# Mutating a minibinder against an oyster phosphatase

The surface this binder covers is mostly loops, with aromatic side chains next to an acidic stretch. It belongs to a protein-serine/threonine phosphatase from oysters (Ostreidae), and the 72-residue minibinder meets it with two helices.

Target sequence: MANSSKPQMVMQLRYNQYHRMDVDEILPGLYLSGCNPAENKEILDSFKISHIVNMASYFDNQFPRTISYYQIKEEDLEDTNLLQYFEKTFKFIDDARKNGGRVLVHCNAGISRAGTMITGYVMKTQKLTLSQAMTFAQSKRRMNPIDPNEGFLKQLKKYEEMLKAAKIIK

Starting binder: QDRLLDTYEQHDFYDELQREVAGQAREEYPDDPEAYAKAKDAAVAKVKAAFKELKKPGPVTEESAREYVEEN

The predicted pose of the binder on its target:
């Protein structure tokens, strides 16, 4: 047991270090990742994650007794409607961050579904155009891009028009 | 014996398969949005149901994940 546990411990440390690099802070207390950090209690604890927006449709909430979840079971398809979740998801994130919570938004790779949600949140809260918000969020993302699918890009453009109409952005 | 898929691999294959079946529906009905939507929704539901069945009774392998495309 002791002899076999030492090499496994080193491999686990390297695994955790690698996947910790997939967790990026986009705004104070708001994080983006793929699914591997979201199933790793040590990684989540190291970032003091208290709330998770789980956008990976085939991925269960891993720690429901200690983390507050908002689950969006949608596919990464061009005709998936994510816009319908924006305001409720943004409220979940706002309520958490207002109370000192730290929120992780993830999908499978942290690229399309979660990237879309993060971009929309940055647009609204930082009062940025789609282009500005995407550039900002991409500047924080290290291992993987933010790359919404074409349908999600259309929805983000529609959301931009909604924010302009509401006089939130110019 | 076939290699078990880790969490990322399972979700990556699931997402790719969903895009594949949705793309097939789009190619079949390029000029009929209603027919496309019905075919896409049916195919998406079939993939989701098959993946739930693959999780029973045990972990997903590359062999088991591939077989449900062939059966459906």
């Amino acid at each position: 047991m002791a002899n076999s546990s030492k090499p496994q411990m080193v491999m686990q440390l390297r695994y955790n270090q690698y996947h910790r690099m997939d967790v990026d802070e986009i705004l104070p207390g708001l994080y983006l990742s793929g699914c591997n950090p979201a199933e790793n209690k040590e990684i989540l604890d190291s970032f003091k994650i208290s709330h998770i927006v789980n956008m990976a449709s085939y991925f269960d909430n891993q720690f429901p007794r200690t983390i507050s979840y908002y689950q969006i079971k949608e596919e990464d398809l061009e005709d998936t409607n994510l816009l319908q979740y924006f305001e409720k998801t943004f409220k979940f994130i706002d309520d958490a961050r207002k109370n000192g919570g730290r929120v992780l938004v993830h999908c499978n790779a942290g690229i399309s579904r979660a990237g879309t949600m993060i971009t929309g949140y940055v647009m609204k809260t930082q009062k940025l155009t789609l282009s500005q918000a995407m550039t900002f969020a991409q500047s924080k993302r290290r291992m993987n891009p933010i790359d919404p699918n074409e349908g999600f890009l259309k929805q983000l453009k529609k959301y931009e028009e909604m924010l302009k109409a509401a006089k939130i952005i110019k | 014996q076939d290699r078990l898929l880790d969490t990322y691999e399972q979700h990556d294959f699931y997402d790719e398969l969903q895009r594949e079946v949705a793309g097939q529906a789009r190619e079949e009905y390029p000029d009929d949005p209603e027919a496309y939507a019905k075919a896409k929704d049916a195919a998406v539901a079939k993939v989701k149901a098959a993946f739930k069945e693959l999780k029973k009774p045990g972990p997903v392998t590359e062999e088991s994940a591939r077989e449900y495309v062939e059966e459906n």

All structures here are computer models, and all effects on binding are predicted from them rather than measured. Each variant mutates the incumbent, the best binder so far, and is compared with it.

## Ala22Leu

Binder Ala22, in helix 1, rests against target Leu77. True or false: with Ala22Leu, the design no longer binds as well as the incumbent?

Prediction: True, it binds far less well. No reliable pose emerges, perhaps because leucine is too bulky here.

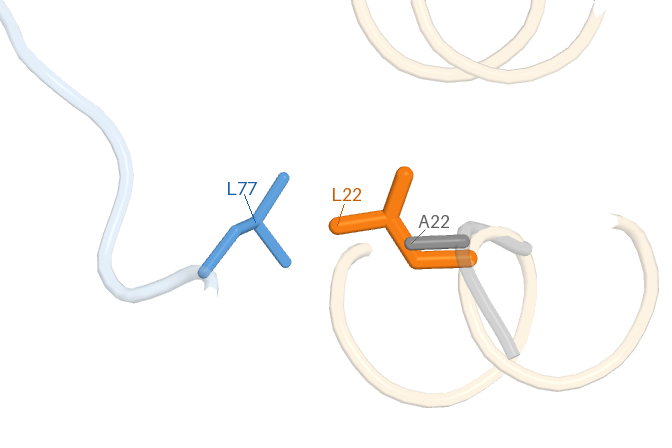
Ala22Leu overlaid on the earlier pose by target Leu77, with the old side chain gray, the new one orange and target residues blue. Each close-up shows one of several predicted models, with close polar atoms joined by dashes; only those that persist from model to model count as bonds in the text.

## Tyr36His

Binder Tyr36, in helix 2, hydrogen-bonds to target Asp79. Would one anticipate weaker binding from Tyr36His?

Prediction: Yes, weaker binding is anticipated. Histidine makes no lasting contact, probably falling short of the carboxylate, and binder His11 loses its backbone hydrogen bond with target Asn108.

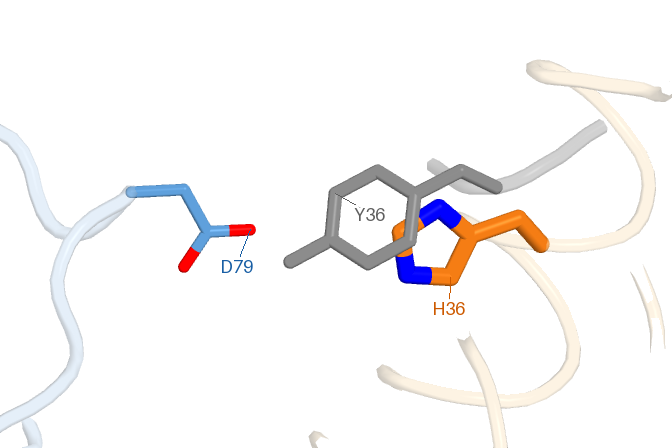
Tyr36His beside target Asp79.

## Tyr8Asn + Gln10Leu + Asp12Ser + Asp15Asn

In binder helix 1, Tyr8 touches target Ala109, Gln10 grazes target Tyr58, and Asp12 has no regular partner. Binder Asp15 pairs with target Arg113, near the like-charged target Glu75. How does this variant compare with the incumbent?

Prediction: It binds far more weakly, with no dependable pose. Losing the aromatic ring or the salt bridge could be responsible, but the mutations cannot be separated.

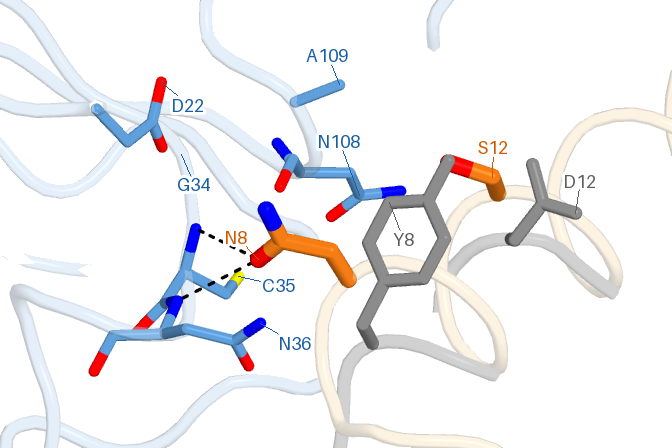
Tyr8Asn and Asp12Ser near target Cys35, Asn36, Asn108 and Ala109.

## His11Tyr + Val44Tyr + Lys48Tyr + Lys55Val

Binder His11, in helix 1, contacts target Tyr58, Phe59 and Asn108. In binder helix 2, Val44 touches target Glu75, Lys48 forms a salt bridge with it, and Lys55 leans on target Tyr58. Claim: this variant outbinds the incumbent. Agree or disagree?

Prediction: Disagree; it binds far worse and finds no convincing pose. Three new tyrosines may overcrowd the interface.

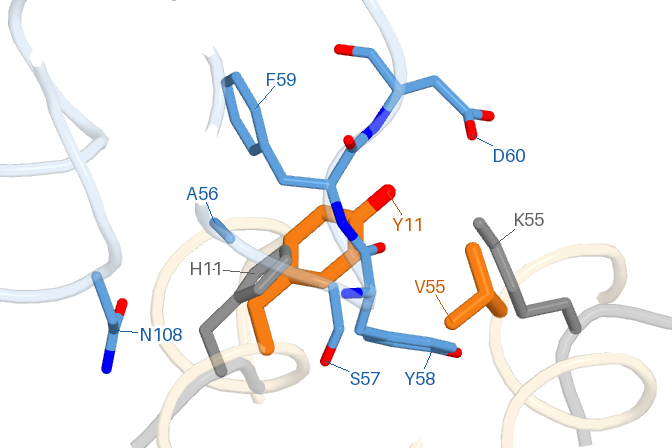
His11Tyr and Lys55Val overlaid on the earlier pose, near target Tyr58, Phe59, Asp60 and Asn108.

## Tyr8Phe + His11Gln + Gln18Met + Pro57Ala

In binder helix 1, Tyr8 meets target Ala109, His11 meets target Tyr58, Phe59 and Asn108, and Gln18 meets target Glu75. Binder Pro57, in a loop, makes no lasting contact. What are these mutations likely to do to binding?

Prediction: Likely enhance it, and all four carry forward. Binder Phe8 adds contacts with target Cys35 and Asn108. Binder Gln11 sits against target Ala56, Tyr58 and Asn108 and hydrogen-bonds to the target backbone at Tyr58 and Phe59. Binder Met18 still touches target Glu75, while binder Ala57 stays free. Broader packing and the new hydrogen bonds plausibly help, though no single mutation can take credit.

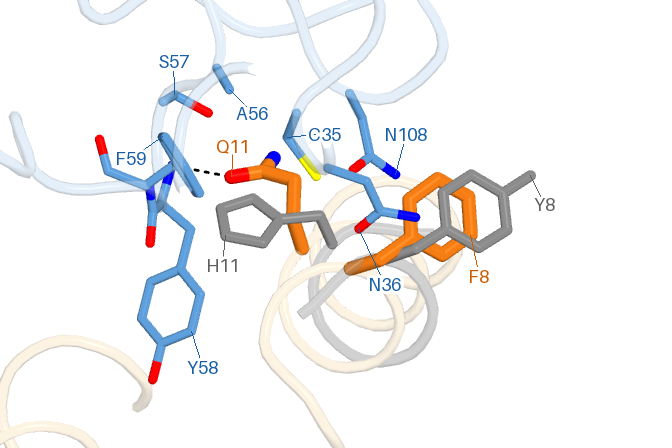
His11Gln and Tyr8Phe among target Cys35, Tyr58, Phe59 and Asn108.

## Tyr14Ile

Binder Tyr14, in helix 1, lies against target Tyr58 and Glu75, hydrogen-bonding to the latter. How would binding shift with Tyr14Ile?

Prediction: It would likely weaken. Isoleucine keeps only target Tyr58, and binder Lys55 loses target Tyr58 and a salt bridge to target Asp60. Tyrosine's reach and hydroxyl seem to matter.

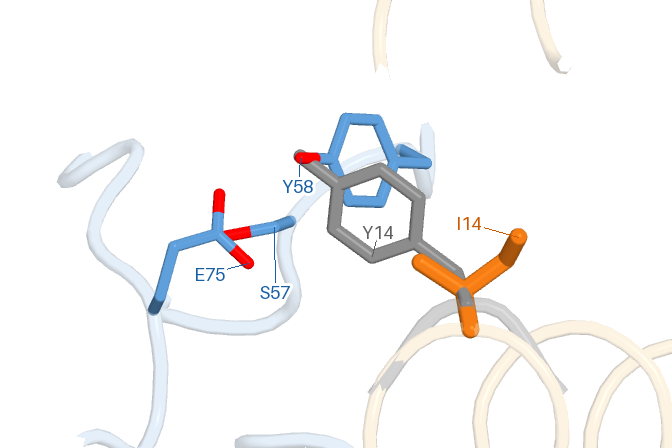
Tyr14Ile with target Ser57, Tyr58 and Glu75.

## Thr7Ser

Binder Thr7, in helix 1, touches target Glu39 and Phe59 and hydrogen-bonds to the glutamate. True or false: with Thr7Ser, the design no longer binds as well?

Prediction: False; it binds better and becomes the incumbent. Serine keeps the hydrogen bond and the contact with target Phe59, while binder Gln11 gains a hydrogen bond to the backbone of target Ser57. Shedding a methyl group may let the helix settle more snugly.

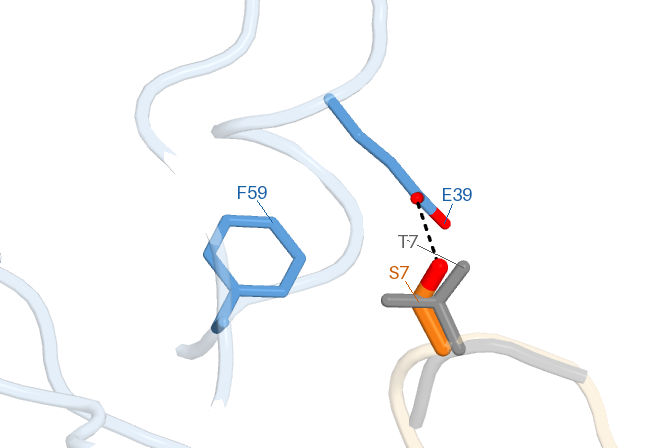
Thr7Ser beside target Glu39 and Phe59.

## Asp41Leu

Binder Asp41, in helix 2, has no regular target partner. Would one anticipate weaker binding from Asp41Leu?

Prediction: Yes, far weaker binding is anticipated. Leucine also lacks a partner, and binder Lys48 regains its salt bridge with target Glu75. The contacts do not explain the loss.

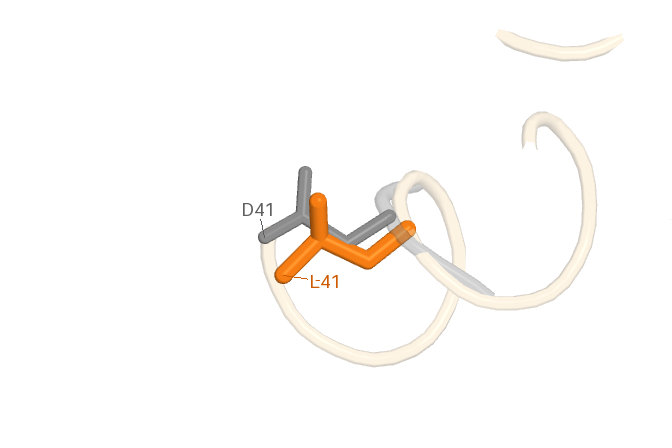
Asp41Leu, with no target residue close enough to draw.

## Gln11Asn + Tyr14His + Asp31Gly + Ala39Arg

Binder Gln11 hydrogen-bonds to the target backbone from Ser57 to Phe59, and binder Tyr14 spans target Tyr58 and Glu75. Binder Asp31 (loop) and Ala39 (helix 2) make no lasting contact. How would you describe this variant's binding?

Prediction: It binds far more weakly than the incumbent, without a trustworthy pose. Shorter side chains at binder positions 11 and 14 may miss their partners, although the other mutations could contribute.

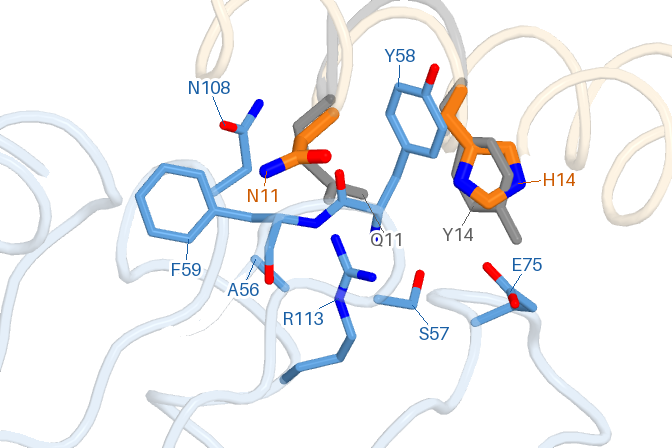
Gln11Asn and Tyr14His overlaid on the earlier pose, near target Ser57, Tyr58, Phe59 and Glu75.

## Arg26Lys

Binder Arg26, in helix 1, has no consistent target contact. Claim: Arg26Lys makes a better binder. Agree or disagree?

Prediction: Disagree; it is about equal, so the incumbent stays. Lysine preserves the charge and likewise lacks a partner. Binder Gln11 loses its bond to target Ser57, suggesting that this bond is dispensable.

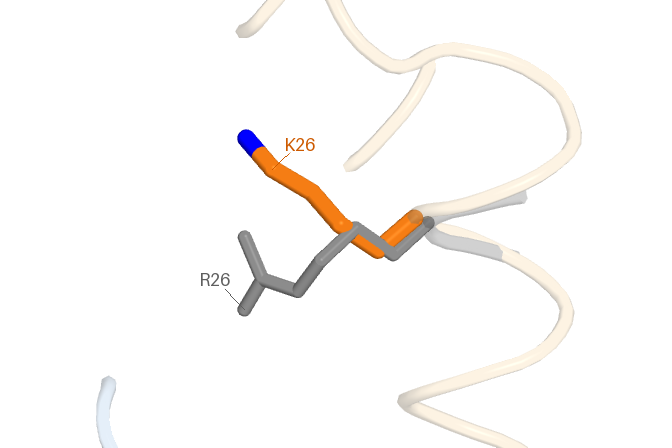
Arg26Lys, with no target residue in drawing range.

## Phe51Trp

Binder Phe51, in helix 2, presses against target Tyr58 and shares a backbone hydrogen bond with it. What is Phe51Trp likely to do to binding?

Prediction: Likely diminish it greatly. No reliable pose is found, possibly because the larger ring does not fit.

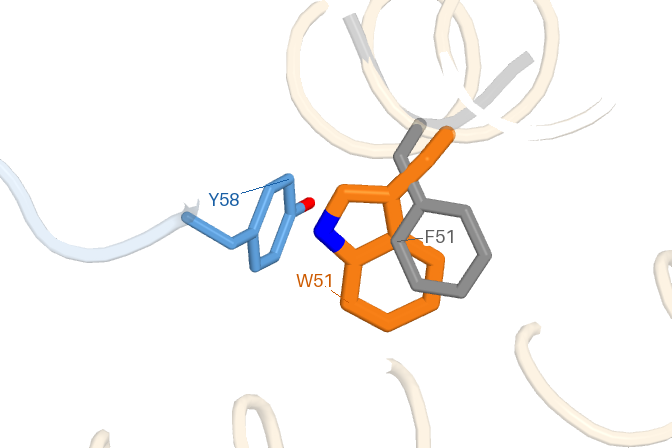
Phe51Trp overlaid on the earlier pose beside target Tyr58.

## Gln11Asn + Asp12Asn + Tyr14His + Lys48Glu

Binder Gln11 holds the target's Tyr58 loop, binder Asp12 brushes target Asn108, and binder Tyr14 and Lys48 both touch target Glu75. How would binding shift with these mutations?

Prediction: It would likely weaken sharply, leaving no credible pose. Gln11Asn + Tyr14His is again a suspect, and binder Glu48 may also repel target Glu75.

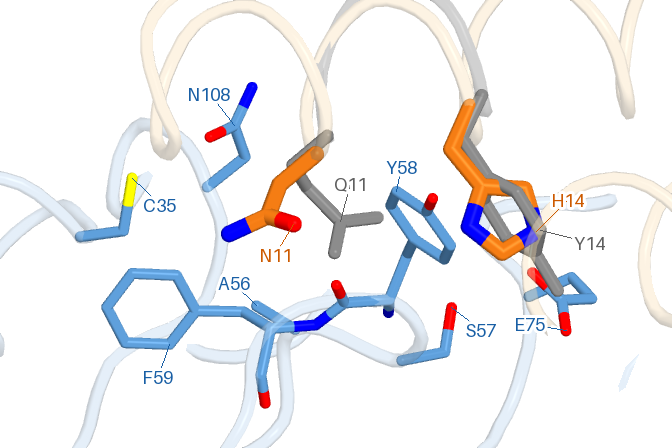
Gln11Asn and Tyr14His overlaid on the earlier pose, near target Tyr58, Glu75 and Asn108.

## Arg19Asn

Binder Arg19, in helix 1, forms a salt bridge with target Asp76 and lies against target Leu77. True or false: with Arg19Asn, binding falls below the incumbent's?

Prediction: True, by a wide margin, and the pose is uncertain. Short, neutral asparagine probably cannot replace either interaction.

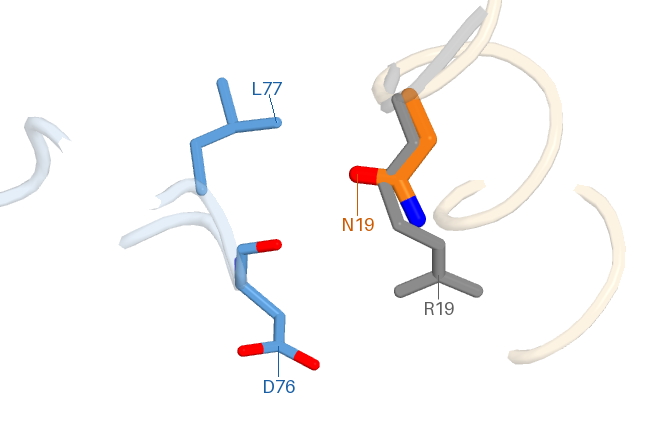
Arg19Asn overlaid on the earlier pose by target Asp76 and Leu77.

## Gln11Ile

Besides hydrogen-bonding to the target backbone, binder Gln11 nestles against target Ala56, Tyr58 and Asn108. Would one anticipate weaker binding from Gln11Ile?

Prediction: Yes, weaker binding is expected. Isoleucine touches target Cys35, Phe59 and Asn108. Binder Ser7 loses its contacts, while binder Phe8 and Asp12 pick up new ones. These apparently cannot compensate for a side chain unable to hydrogen-bond.

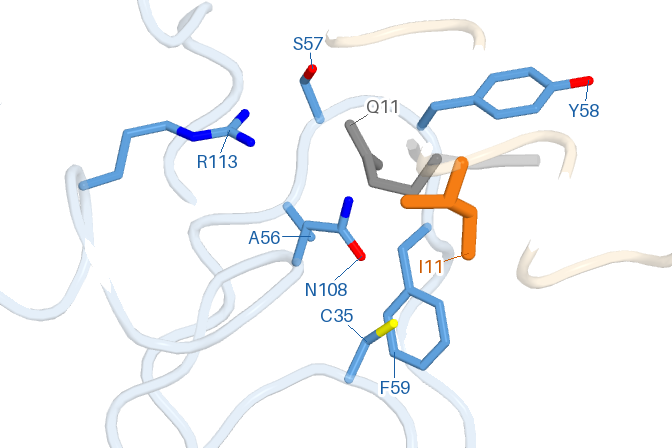
Gln11Ile among target Cys35, Tyr58, Phe59 and Asn108.

## Tyr14Val

Binder Tyr14 still touches target Tyr58 and hydrogen-bonds to target Glu75. How does Tyr14Val bind compared with the incumbent?

Prediction: It binds far more weakly. Valine reaches only target Tyr58, and binder Gln11 loses its bonds to target Ser57 and Phe59, although binder Lys48 pairs with target Glu75. Like isoleucine, valine seems too short and nonpolar to link both target loops.

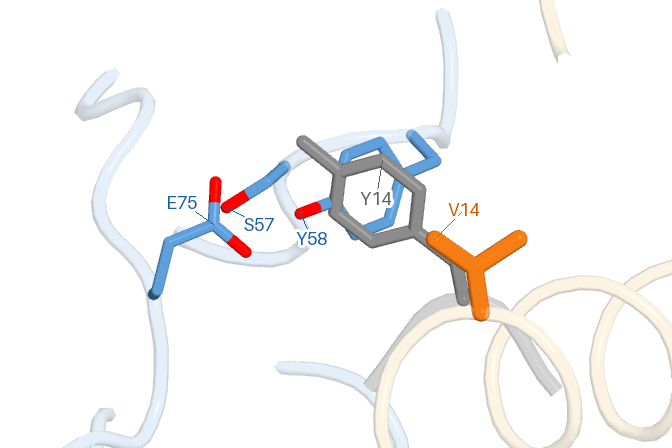
Tyr14Val with target Ser57, Tyr58 and Glu75.

## Gln10Leu

Binder Gln10, in helix 1, now rests on target Tyr58. Claim: Gln10Leu improves on the incumbent. Agree or disagree?

Prediction: Agree, it binds better and becomes the incumbent. Leucine keeps the contact, and its nonpolar surface probably suits the ring better. The pose shifts: binder Lys55 gains a backbone hydrogen bond with target Tyr58, and binder Lys48 leaves target Glu75. This mutation appears earlier in a losing combination, so a group can hide a useful member.

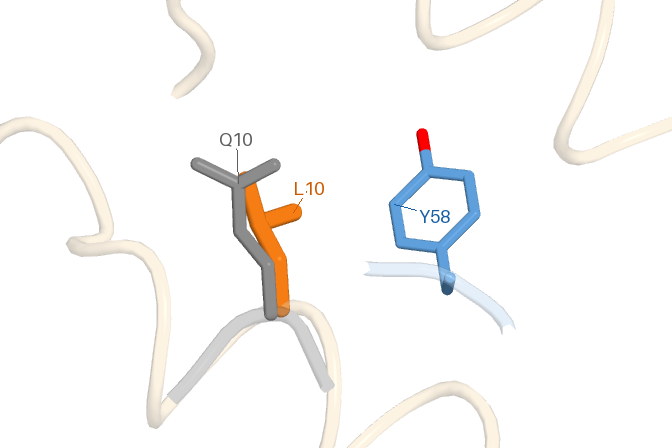
Gln10Leu beside target Tyr58, with the old binder overlaid on the new pose.

## Ala37Glu

Binder Ala37, in helix 2, makes no lasting target contact. What is Ala37Glu likely to do to binding?

Prediction: Likely diminish it. The pose shifts, but glutamate finds no regular partner, so the contacts leave the cause unclear.

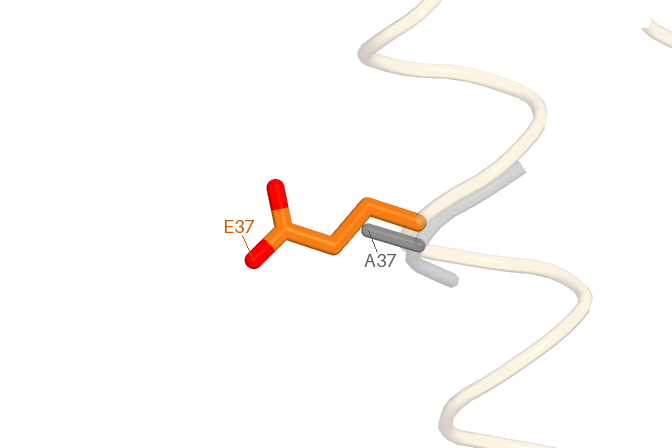
Ala37Glu, with no target residue near enough to show.

## What this target wants from a binder

The best design carries Thr7Ser + Tyr8Phe + Gln10Leu + His11Gln + Gln18Met + Pro57Ala and is predicted to bind far better than the start, with a confidently modelled interface.

Final binder: QDRLLDSFELQDFYDELMREVAGQAREEYPDDPEAYAKAKDAAVAKVKAAFKELKKAGPVTEESAREYVEEN

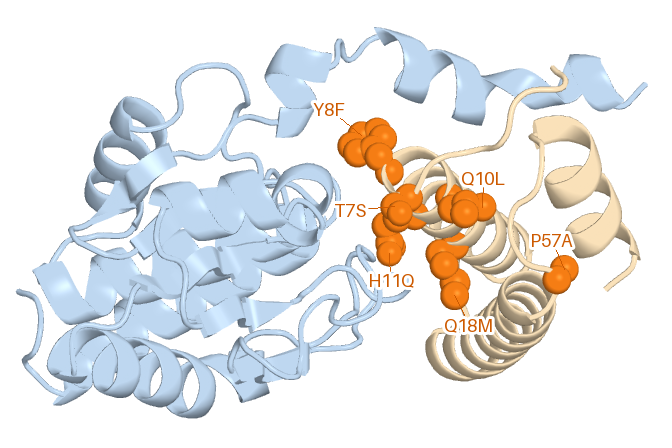
The final complex, with the target pale blue, the binder pale orange and side chains that differ from the start as orange spheres.

The predictions favor a binder that surrounds target Tyr58. Binder Leu10, Phe51 and Lys55 lie against it, Gln11 supplies a long polar side chain for its loop backbone, and Tyr14 uses a ring and hydroxyl to link it to target Glu75. Nearby, they favor a small hydroxyl side chain at binder position 7, facing target Glu39. Binder Phe8 and Met18 add nonpolar packing, though neither is tested alone.

Along the acidic stretch, the predictions favor keeping long, positive binder Arg19 for target Asp76, small binder Ala22 for target Leu77, and the hydroxyl of binder Tyr36 for target Asp79. Modelled salt bridges also join binder Asp6, Asp15, Lys40 and Lys55 to target Arg20, Arg113, Asp79 and Asp60, respectively.

On the binder, the predictions argue against extra bulk at positions 22 and 51, shorter side chains at 14, 19 and 36, and a nonpolar one at 11. They also disfavor Asp41Leu and Ala37Glu, so a position without target contacts is not necessarily free to change.